The target is a fumarylacetoacetase-like C-terminal domain-containing protein from Archaea.

Target sequence: MPPGKIVCIGQNYRVHAKELNSQAPEEPMIFLKPSSALIGDGEDIVAGDVGRVDHEVELALIIGQTTRNVPEEEALGRVSHVAVFNDVTARDMQNTARRAGNPWTLSKSMDTFAPMSRPVPLASVEDVHQLELVLTVNGEVRQRGNTADMVFPPERLISYISRYMTLEEGDIIATGTPEGVSALRDGDLVVASIPGVGSVRNRFRRT

Starting minibinder sequence: SAAFYFLFTYQIRVAALPPEEREAAKDRWKAEARRRFSPEEFAELNRQMDEEYDALARPQRRKEARERRR

Here is the predicted structure of the unmutated complex.
């Protein structure tokens, strides 16, 4: 069965947090991707005439049990697995929607716009708060970050989201992306990786 | 893809079971995968299901290895 929902977080990493912290938003933006966007390792990211398409490496948390109104100190106990996620985005469409105050649904939700690695048990990960995120395009590093730099750490994200919606077994929380997002070109090979968790590799194809 | 969703569901459901029930569950999922998918897809799913099963048997291996070195 596909997951019921993919809950995604915008703006969950600070660029030079000390330099930007004075104006940081009190909470990250929440949006959804449909499960129909999911692809695995080795499948193609496919986009038509939708403008610029960007990659976004993220840590994904997979919910292992029904969760509602969970306090932060209990939140990680509700996660069964983690994975590497690529929050693929039609950036021009997203920017147009953002300027108009409109939802990001079209820019985030196209088929193939949610590559994800095979999940691994949370218990197999030494510390979910100290994971390096790396994304390469054609072997060149474009994004590099660390989950230690999240504005909202995993526990707080789960607790926050669970106040508004019931999280169910198999639901995915894509926890935001660090700096370094960039445009993909036809034929690019994208590899998103988190050491200790896994990797997902996808060729980008423009049609 | 159907194979991606199949493996995803397997991983979540087997991890939720008591350890003593997991091997029988793995065998049932493999039988279903053999019926639903091509021989090529099944071969890959079969390998991946074994890897997930083995990972569940050895949680916190890094912590345990560190503790033993002391």
């Amino acid at each position: 069965m596909p997951p019921g929902k993919i809950v995604c977080i915008g703006q969950n990493y600070r660029v030079h947090a000390k330099e930007l912290n004075s104006q940081a938003p009190e909470e990250p933006m929440i949006f959804l991707k449909p499960s129909s966007a999911l692809i695995g390792d080795g499948e193609d990211i496919v986009a038509g005439d939708v403008g610029r398409v960007d990659h976004e490496v993220e840590l994904a948390l997979i919910i292992g049990q029904t969760t509602r109104n969970v306090p932060e100190e209990e939140a990680l106990g509700r996660v069964s697995h983690v994975a590497v996620f690529n929050d693929v985005t039609a950036r021009d469409m997203q920017n147009t929607a953002r300027r108009a105050g409109n939802p990001w649904t079209l820019s985030k939700s196209m088929d193939t716009f949610a590559p994800m690695s095979r999940p691994v048990p949370l218990a197999s990960v030494e510390d979910v708060h100290q994971l390096e995120l790396v994304l390469t395009v054609n072997g060149e590093v474009r994004q590099r970050g660390n989950t230690a730099d999240m504005v909202f750490p995993p526990e707080r994200l789960i607790s926050y989201i669970s106040r508004y919606m019931t999280l169910e077994e198999g639901d995915i929380i894509a926890t935001g992306t660090p700096e370094g997002v960039s445009a993909l070109r036809d034929g690019d090979l994208v590899v998103a990786s988190i050491p200790g968790v896994g990797s997902v590799r996808n060729r980008f194809r423009r049609t | 893809s159907a194979a991606f969703y199949f493996l995803f569901t397997y991983q979540i459901r087997v991890a939720a079971l008591p350890p003593e029930e997991r091997e029988a569950a793995k065998d049932r999922w493999k039988a279903e995968a053999r019926r639903r998918f091509s021989p090529e897809e099944f071969a890959e799913l079969n390998r991946q299901m074994d890897e997930e099963y083995d990972a569940l048997a050895r949680p916190q291996r890094r912590k345990e290895a560190r503790e033993r070195r002391r």

All structures and binding changes described here were predicted by a computational model, and none was measured.

## Trial 1: F4D

The change F4D, in the binder's first helix, was predicted to be harmful. F4 had rested against the target's loop residues L38, I39, G40 and M116, whereas the aspartate variant could not be placed on the target with confidence. A small, charged side chain is probably a poor substitute for an aromatic ring on this largely nonpolar patch. The starting design remained the parent.

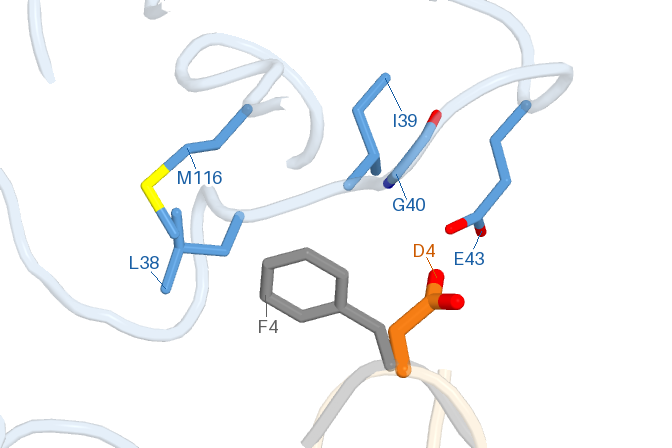
F4D, with the variant laid onto the parent's pose, showing the old side chain in gray, the new one in orange and target residues L38, I39, G40, E43 and M116 in blue. Throughout, dashed lines are the polar contacts of just the one model drawn; some don't hold up in repeat predictions, and the text doesn't count them.

## Trial 2: Q60H

Q60H, in the binder's third helix, left computed binding about the same. Neither glutamine nor histidine made a lasting contact with the target, which suggests that this position contributed little to recognition. The change was not kept.

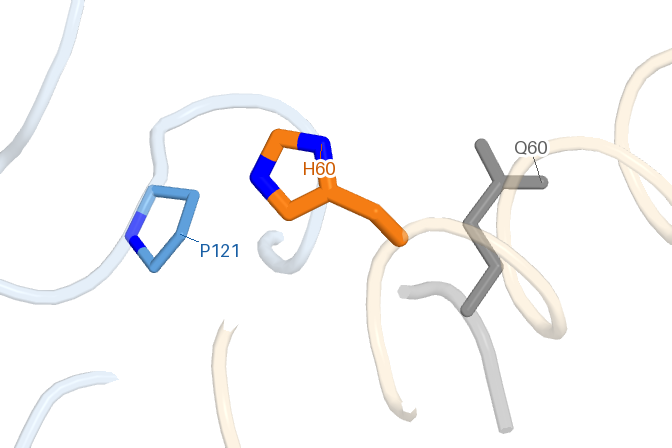
Q60H and target P121, with the old binder laid onto the new pose.

## Trial 3: R13N

With R13N, in the first helix, computed binding went down. The arginine had formed a salt bridge with E169 on a target strand, and the variant's position on the target was uncertain. Asparagine is short, neutral and less suited to a helix, so lost reach, lost charge or weaker helical structure could each have contributed. The parent kept R13.

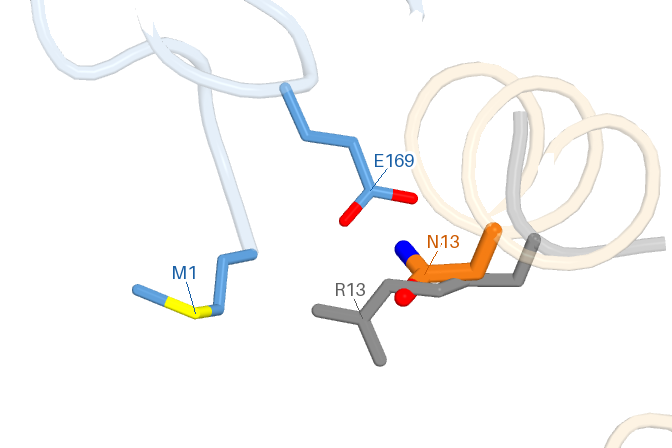
R13N beside target residues M1 and E169.

## Trial 4: F8Q

The calculation disfavored F8Q. In the parent, F8 projected from the first helix into a pocket lined by the target's P3, I62, M116, P119, G170 and I172. With glutamine, no reliable binding arrangement emerged. A flexible amide would probably cover this hydrophobic lining less well than a ring, and would be costly to remove from water. The change was discarded.

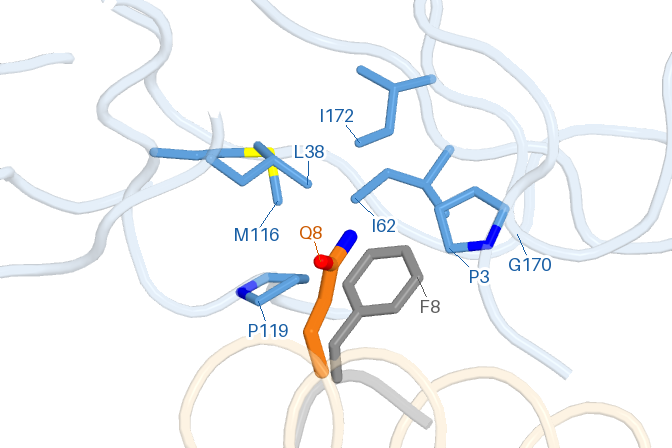
F8Q among target residues P3, L38, I62, M116, P119, G170 and I172.

## Trial 5: F8S

F8S came out behind in the prediction. As with glutamine, the model could not settle on how the variant bound. Serine is far too small to span the space between the target's P3, I62 and P119, so the two results together suggested that the pocket needed a bulky, mostly nonpolar occupant. F8 stayed in the parent.

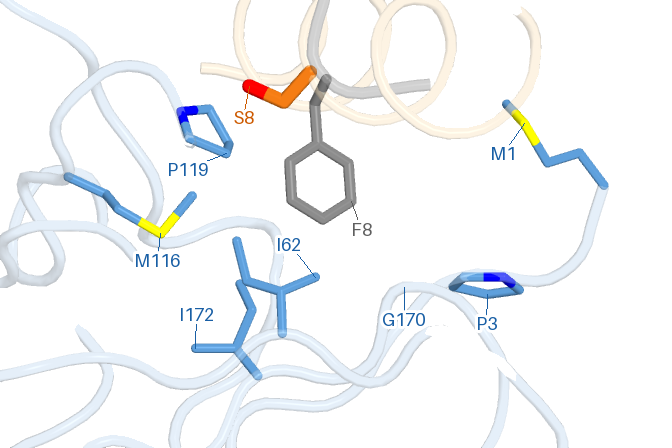
F8S among target residues M1, P3, I62, M116, P119, G170 and I172.

## Trial 6: S1G

S1G, at the binder's N-terminus, was predicted to be harmless. The serine had only grazed the target's L38 and E43, so there may have been little to lose. The glycine variant's placement was uncertain, however, which makes this a tentative reading. The parent was unchanged.

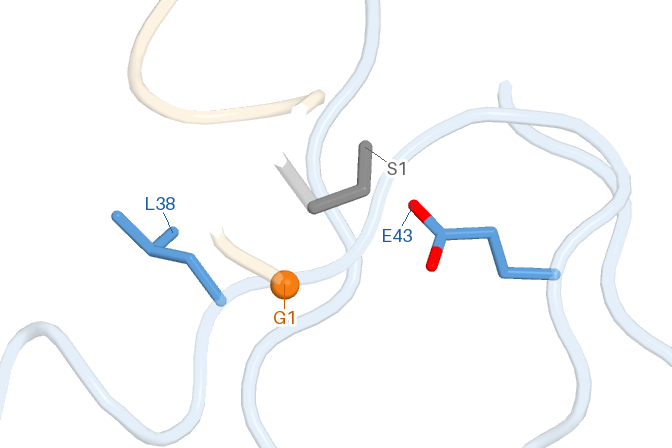
S1G near target residues L38 and E43.

## Trial 7: E52D

E52D, in the third helix, produced a large predicted gain. The glutamate had hydrogen-bonded to the target's H81, while the aspartate formed a salt bridge with the target's R118, a loop residue already paired with the binder's E51. Shortening the side chain by one methylene preserved its charge and apparently put the carboxylate in a better position near the arginine. This variant became the parent.

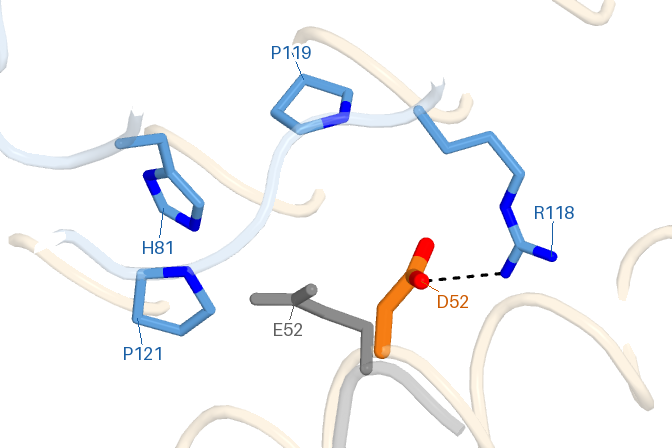
E52D with target residues H81, R118, P119 and P121.

## Trial 8: F8Y and Q48M

Together, F8Y and Q48M were favored by the calculation. Y8 retained the pocket contacts of phenylalanine and added a hydrogen bond to the backbone of the target's G170. Unlike glutamine or serine, tyrosine offered a polar group while preserving the ring. In the third helix, M48 lay against the target's R118 as Q48 had, although a backbone hydrogen bond to that arginine was absent. Methionine can suit the hydrocarbon portion of an arginine side chain.

Elsewhere, the binder's L7 gained contact with target R118, and the binder's R47 came close to that like charge. Contacts from binder F4 to target L38 and from binder I12 to target H81 were lost. The binder's D52 traded its salt bridge for a hydrogen bond to target H81, so that bridge was not a fixed feature of the interface. Neither change could be credited alone, and both were carried forward.

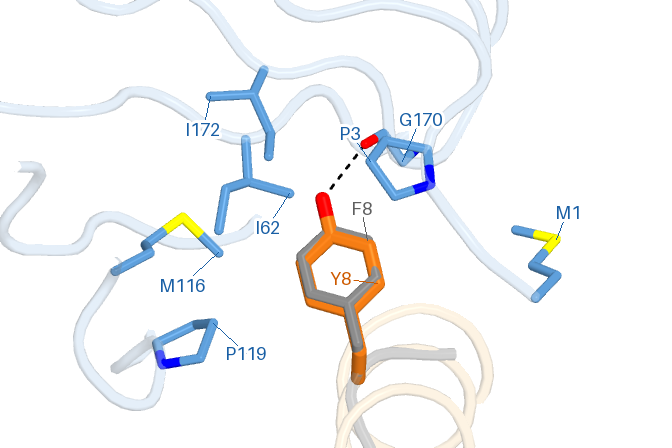
F8Y among target residues M1, P3, I62, M116, P119, G170 and I172.

## Trial 9: Y5L and P59L

The pair Y5L and P59L came out ahead in the prediction. In the first helix, Y5 had touched the target's M1, P2 and L38 and hydrogen-bonded to the backbone of its S35, whereas L5 touched only P2. In the third helix, P59 had met only the target's A123, while L59 also reached P121 and S124.

The binder's F4 gained contact with target I39 and M116, and its I12 with target H81, while its Q11 and R13 lost some contacts. Leucine at 59 may have helped by covering more surface and by supporting the helix better than proline, but the two changes were not tested separately. Both entered the parent.

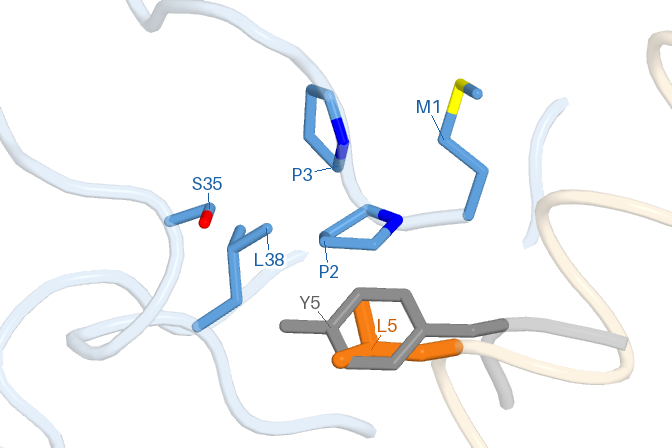
Y5L with target residues M1, P2, P3, S35 and L38.

## Trial 10: E51R and L56F

Computed binding fell sharply with E51R and L56F, both in the third helix. The salt bridge from E51 to the target's R118 gave way to two positive side chains close together. L56 had lightly brushed the target's P121, and F56 found no stable partner. The binder's L59 also lost touch with target A123 and S124, although its S1 and L5 gained contacts with target L38.

Charge repulsion was a plausible cause, but the larger ring at 56 may also have disturbed the helix's fit. Neither change was kept.

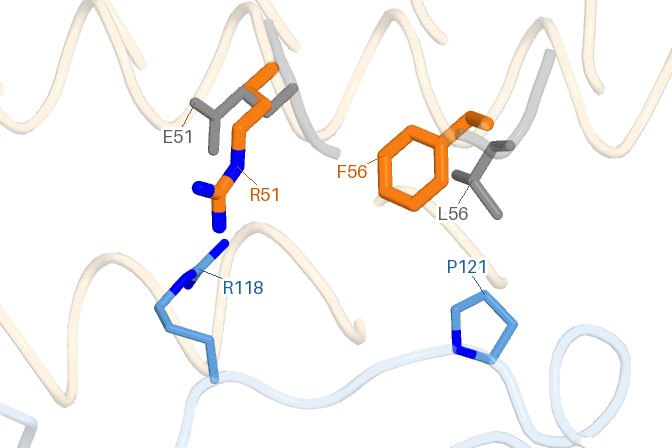
E51R and L56F with target residues R118 and P121.

## Trial 11: I12P and E51R

Combining I12P with E51R gave a large predicted loss. In the parent, I12 sat against the target's strand residues I62, H81 and E169, and E51 paired with the target's R118. The variant had no dependable placement, so its contacts could not be assessed.

Proline lacks the backbone NH needed for helical hydrogen bonding and could have distorted the first helix, while the charge reversal would again oppose target R118. Either might account for the result. The parent stood.

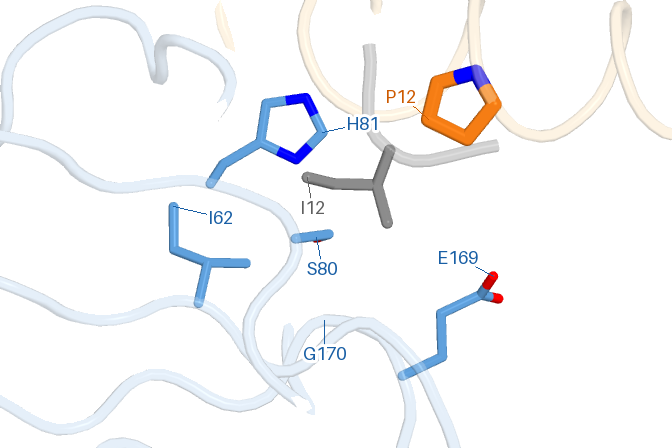
I12P with target residues I62, S80, H81, E169 and G170, the variant laid onto the parent's pose.

## Trial 12: L5F and M48I

L5F with M48I made little difference to the prediction. F5 extended the leucine's contact with target P2 to include P3 and L38, and I48 lay against target R118 much as methionine had. The binder's Q11 gained contact with that arginine as its L7 lost it.

Both positions appeared to accept another hydrophobic side chain, although opposing effects could have cancelled. The parent retained L5 and M48.

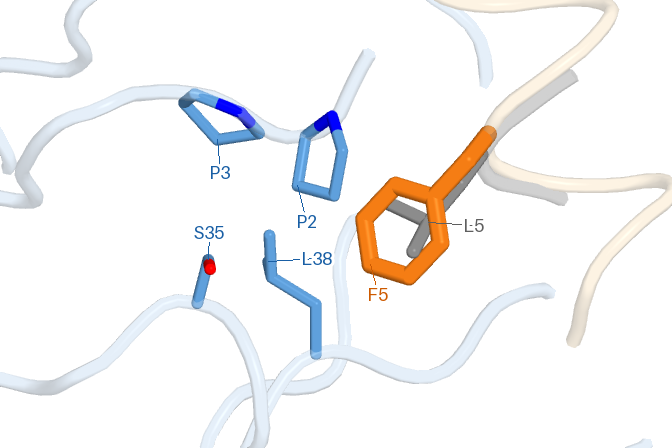
L5F with target residues P2, P3, S35 and L38.

## Trial 13: L5Y and L56Y

The calculation strongly disfavored L5Y together with L56Y. Y5 gave up the contact with target P2, but regained the hydrogen bond to the target's S35 backbone and the contact with its L38. Y56 rested on target P121 and hydrogen-bonded to target H81, and the binder's R47 approached the like-charged target R118.

These mostly plausible contacts did not explain so large a drop. Earlier parents had carried Y5, and both variants with a ring at 56 fared badly, so suspicion fell on that position, though it was never changed alone. The pair was discarded.

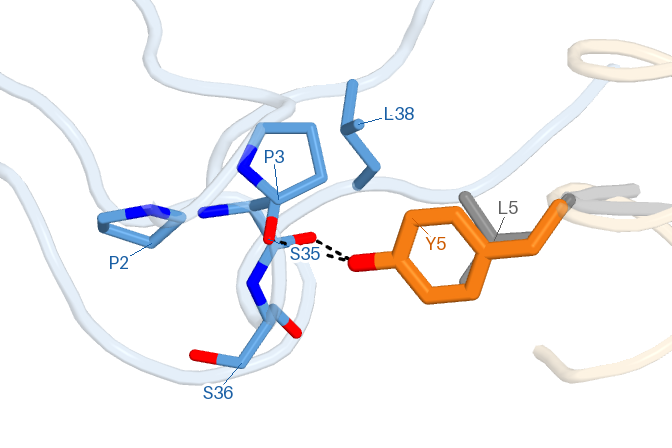
L5Y with target residues P2, P3, S35, S36 and L38.

## Trial 14: L7I

L7I, in the first helix, was predicted to be helpful. Leucine had leaned against the target's R118, while isoleucine only skimmed it. Meanwhile, the binder's Q11 gained a hydrogen bond to that arginine and its I12 gained contact with target P119. The benefit may therefore have been indirect, with the differently branched side chain letting its neighbors settle more favorably. The change joined the parent.

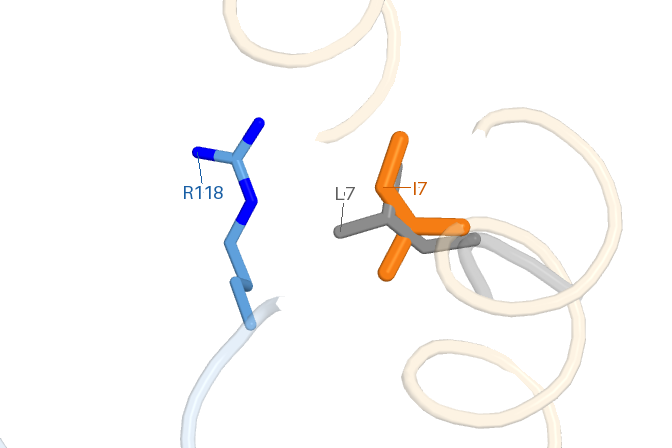
L7I beside target R118.

## Trial 15: R13K

R13K was neutral in the prediction. In this parent, R13 made only glancing contact with the target's M1 and E169, whereas lysine lay against E169 and formed a salt bridge with it. The restored bridge brought no evident advantage, perhaps because water competes for such pairs. Either long, positive side chain seemed acceptable where asparagine had earlier been disfavored, and R13 was retained.

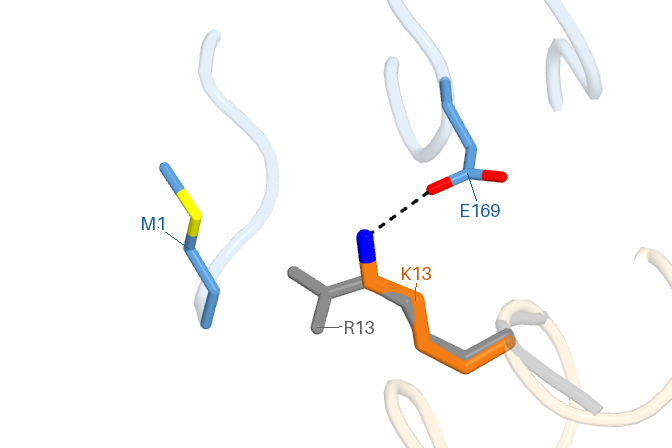
R13K beside target residues M1 and E169.

## What the predictions favor

The best design carried Y5L, L7I, F8Y, Q48M, E52D and P59L. It came out far ahead of the start in computed binding, and its interface was modelled with confidence.

Final sequence: SAAFLFIYTYQIRVAALPPEEREAAKDRWKAEARRRFSPEEFAELNRMMDEDYDALARLQRRKEARERRR

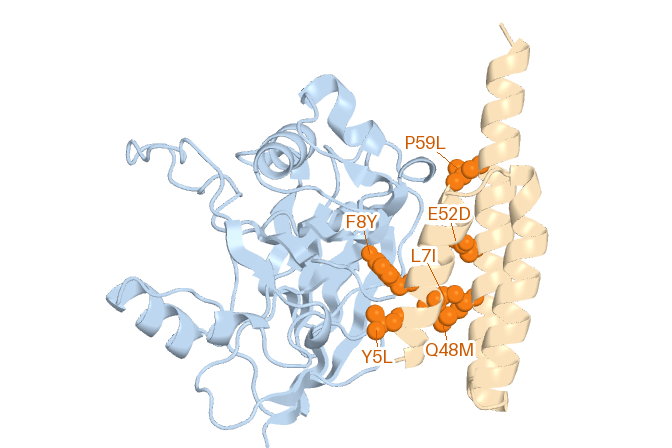
The final complex, with the target in pale blue, the binder in pale orange and the side chains that differ from the start as orange spheres.

The predictions favor a hydrophobic face on the binder's first helix. Position 8 calls for an aromatic ring in the pocket around target I62, M116 and P119, with tyrosine also able to bond to the target's G170 backbone. Binder F4 covers target I39, G40 and M116, and binder I12 covers target I62, H81, P119 and E169. Polar contacts from binder S1, T9 and Q11 border this face. Isoleucine is preferred to leucine at 7, a long positive residue suits 13, and 5 appears to accept leucine or phenylalanine.

On the third helix, the favored arrangement places an acid at 51 and a nonpolar side chain at 48 against target R118, with leucine at 59 on target P121, A123 and S124. Aspartate at 52 gave the largest predicted gain from a single change, although it held no steady contact in the final model.

The calculations argue against aspartate at binder position 4, glutamine or serine at 8, and asparagine at 13. Proline at 12, arginine at 51 and aromatic rings at 56 also look best avoided, though the evidence against them came only from paired changes.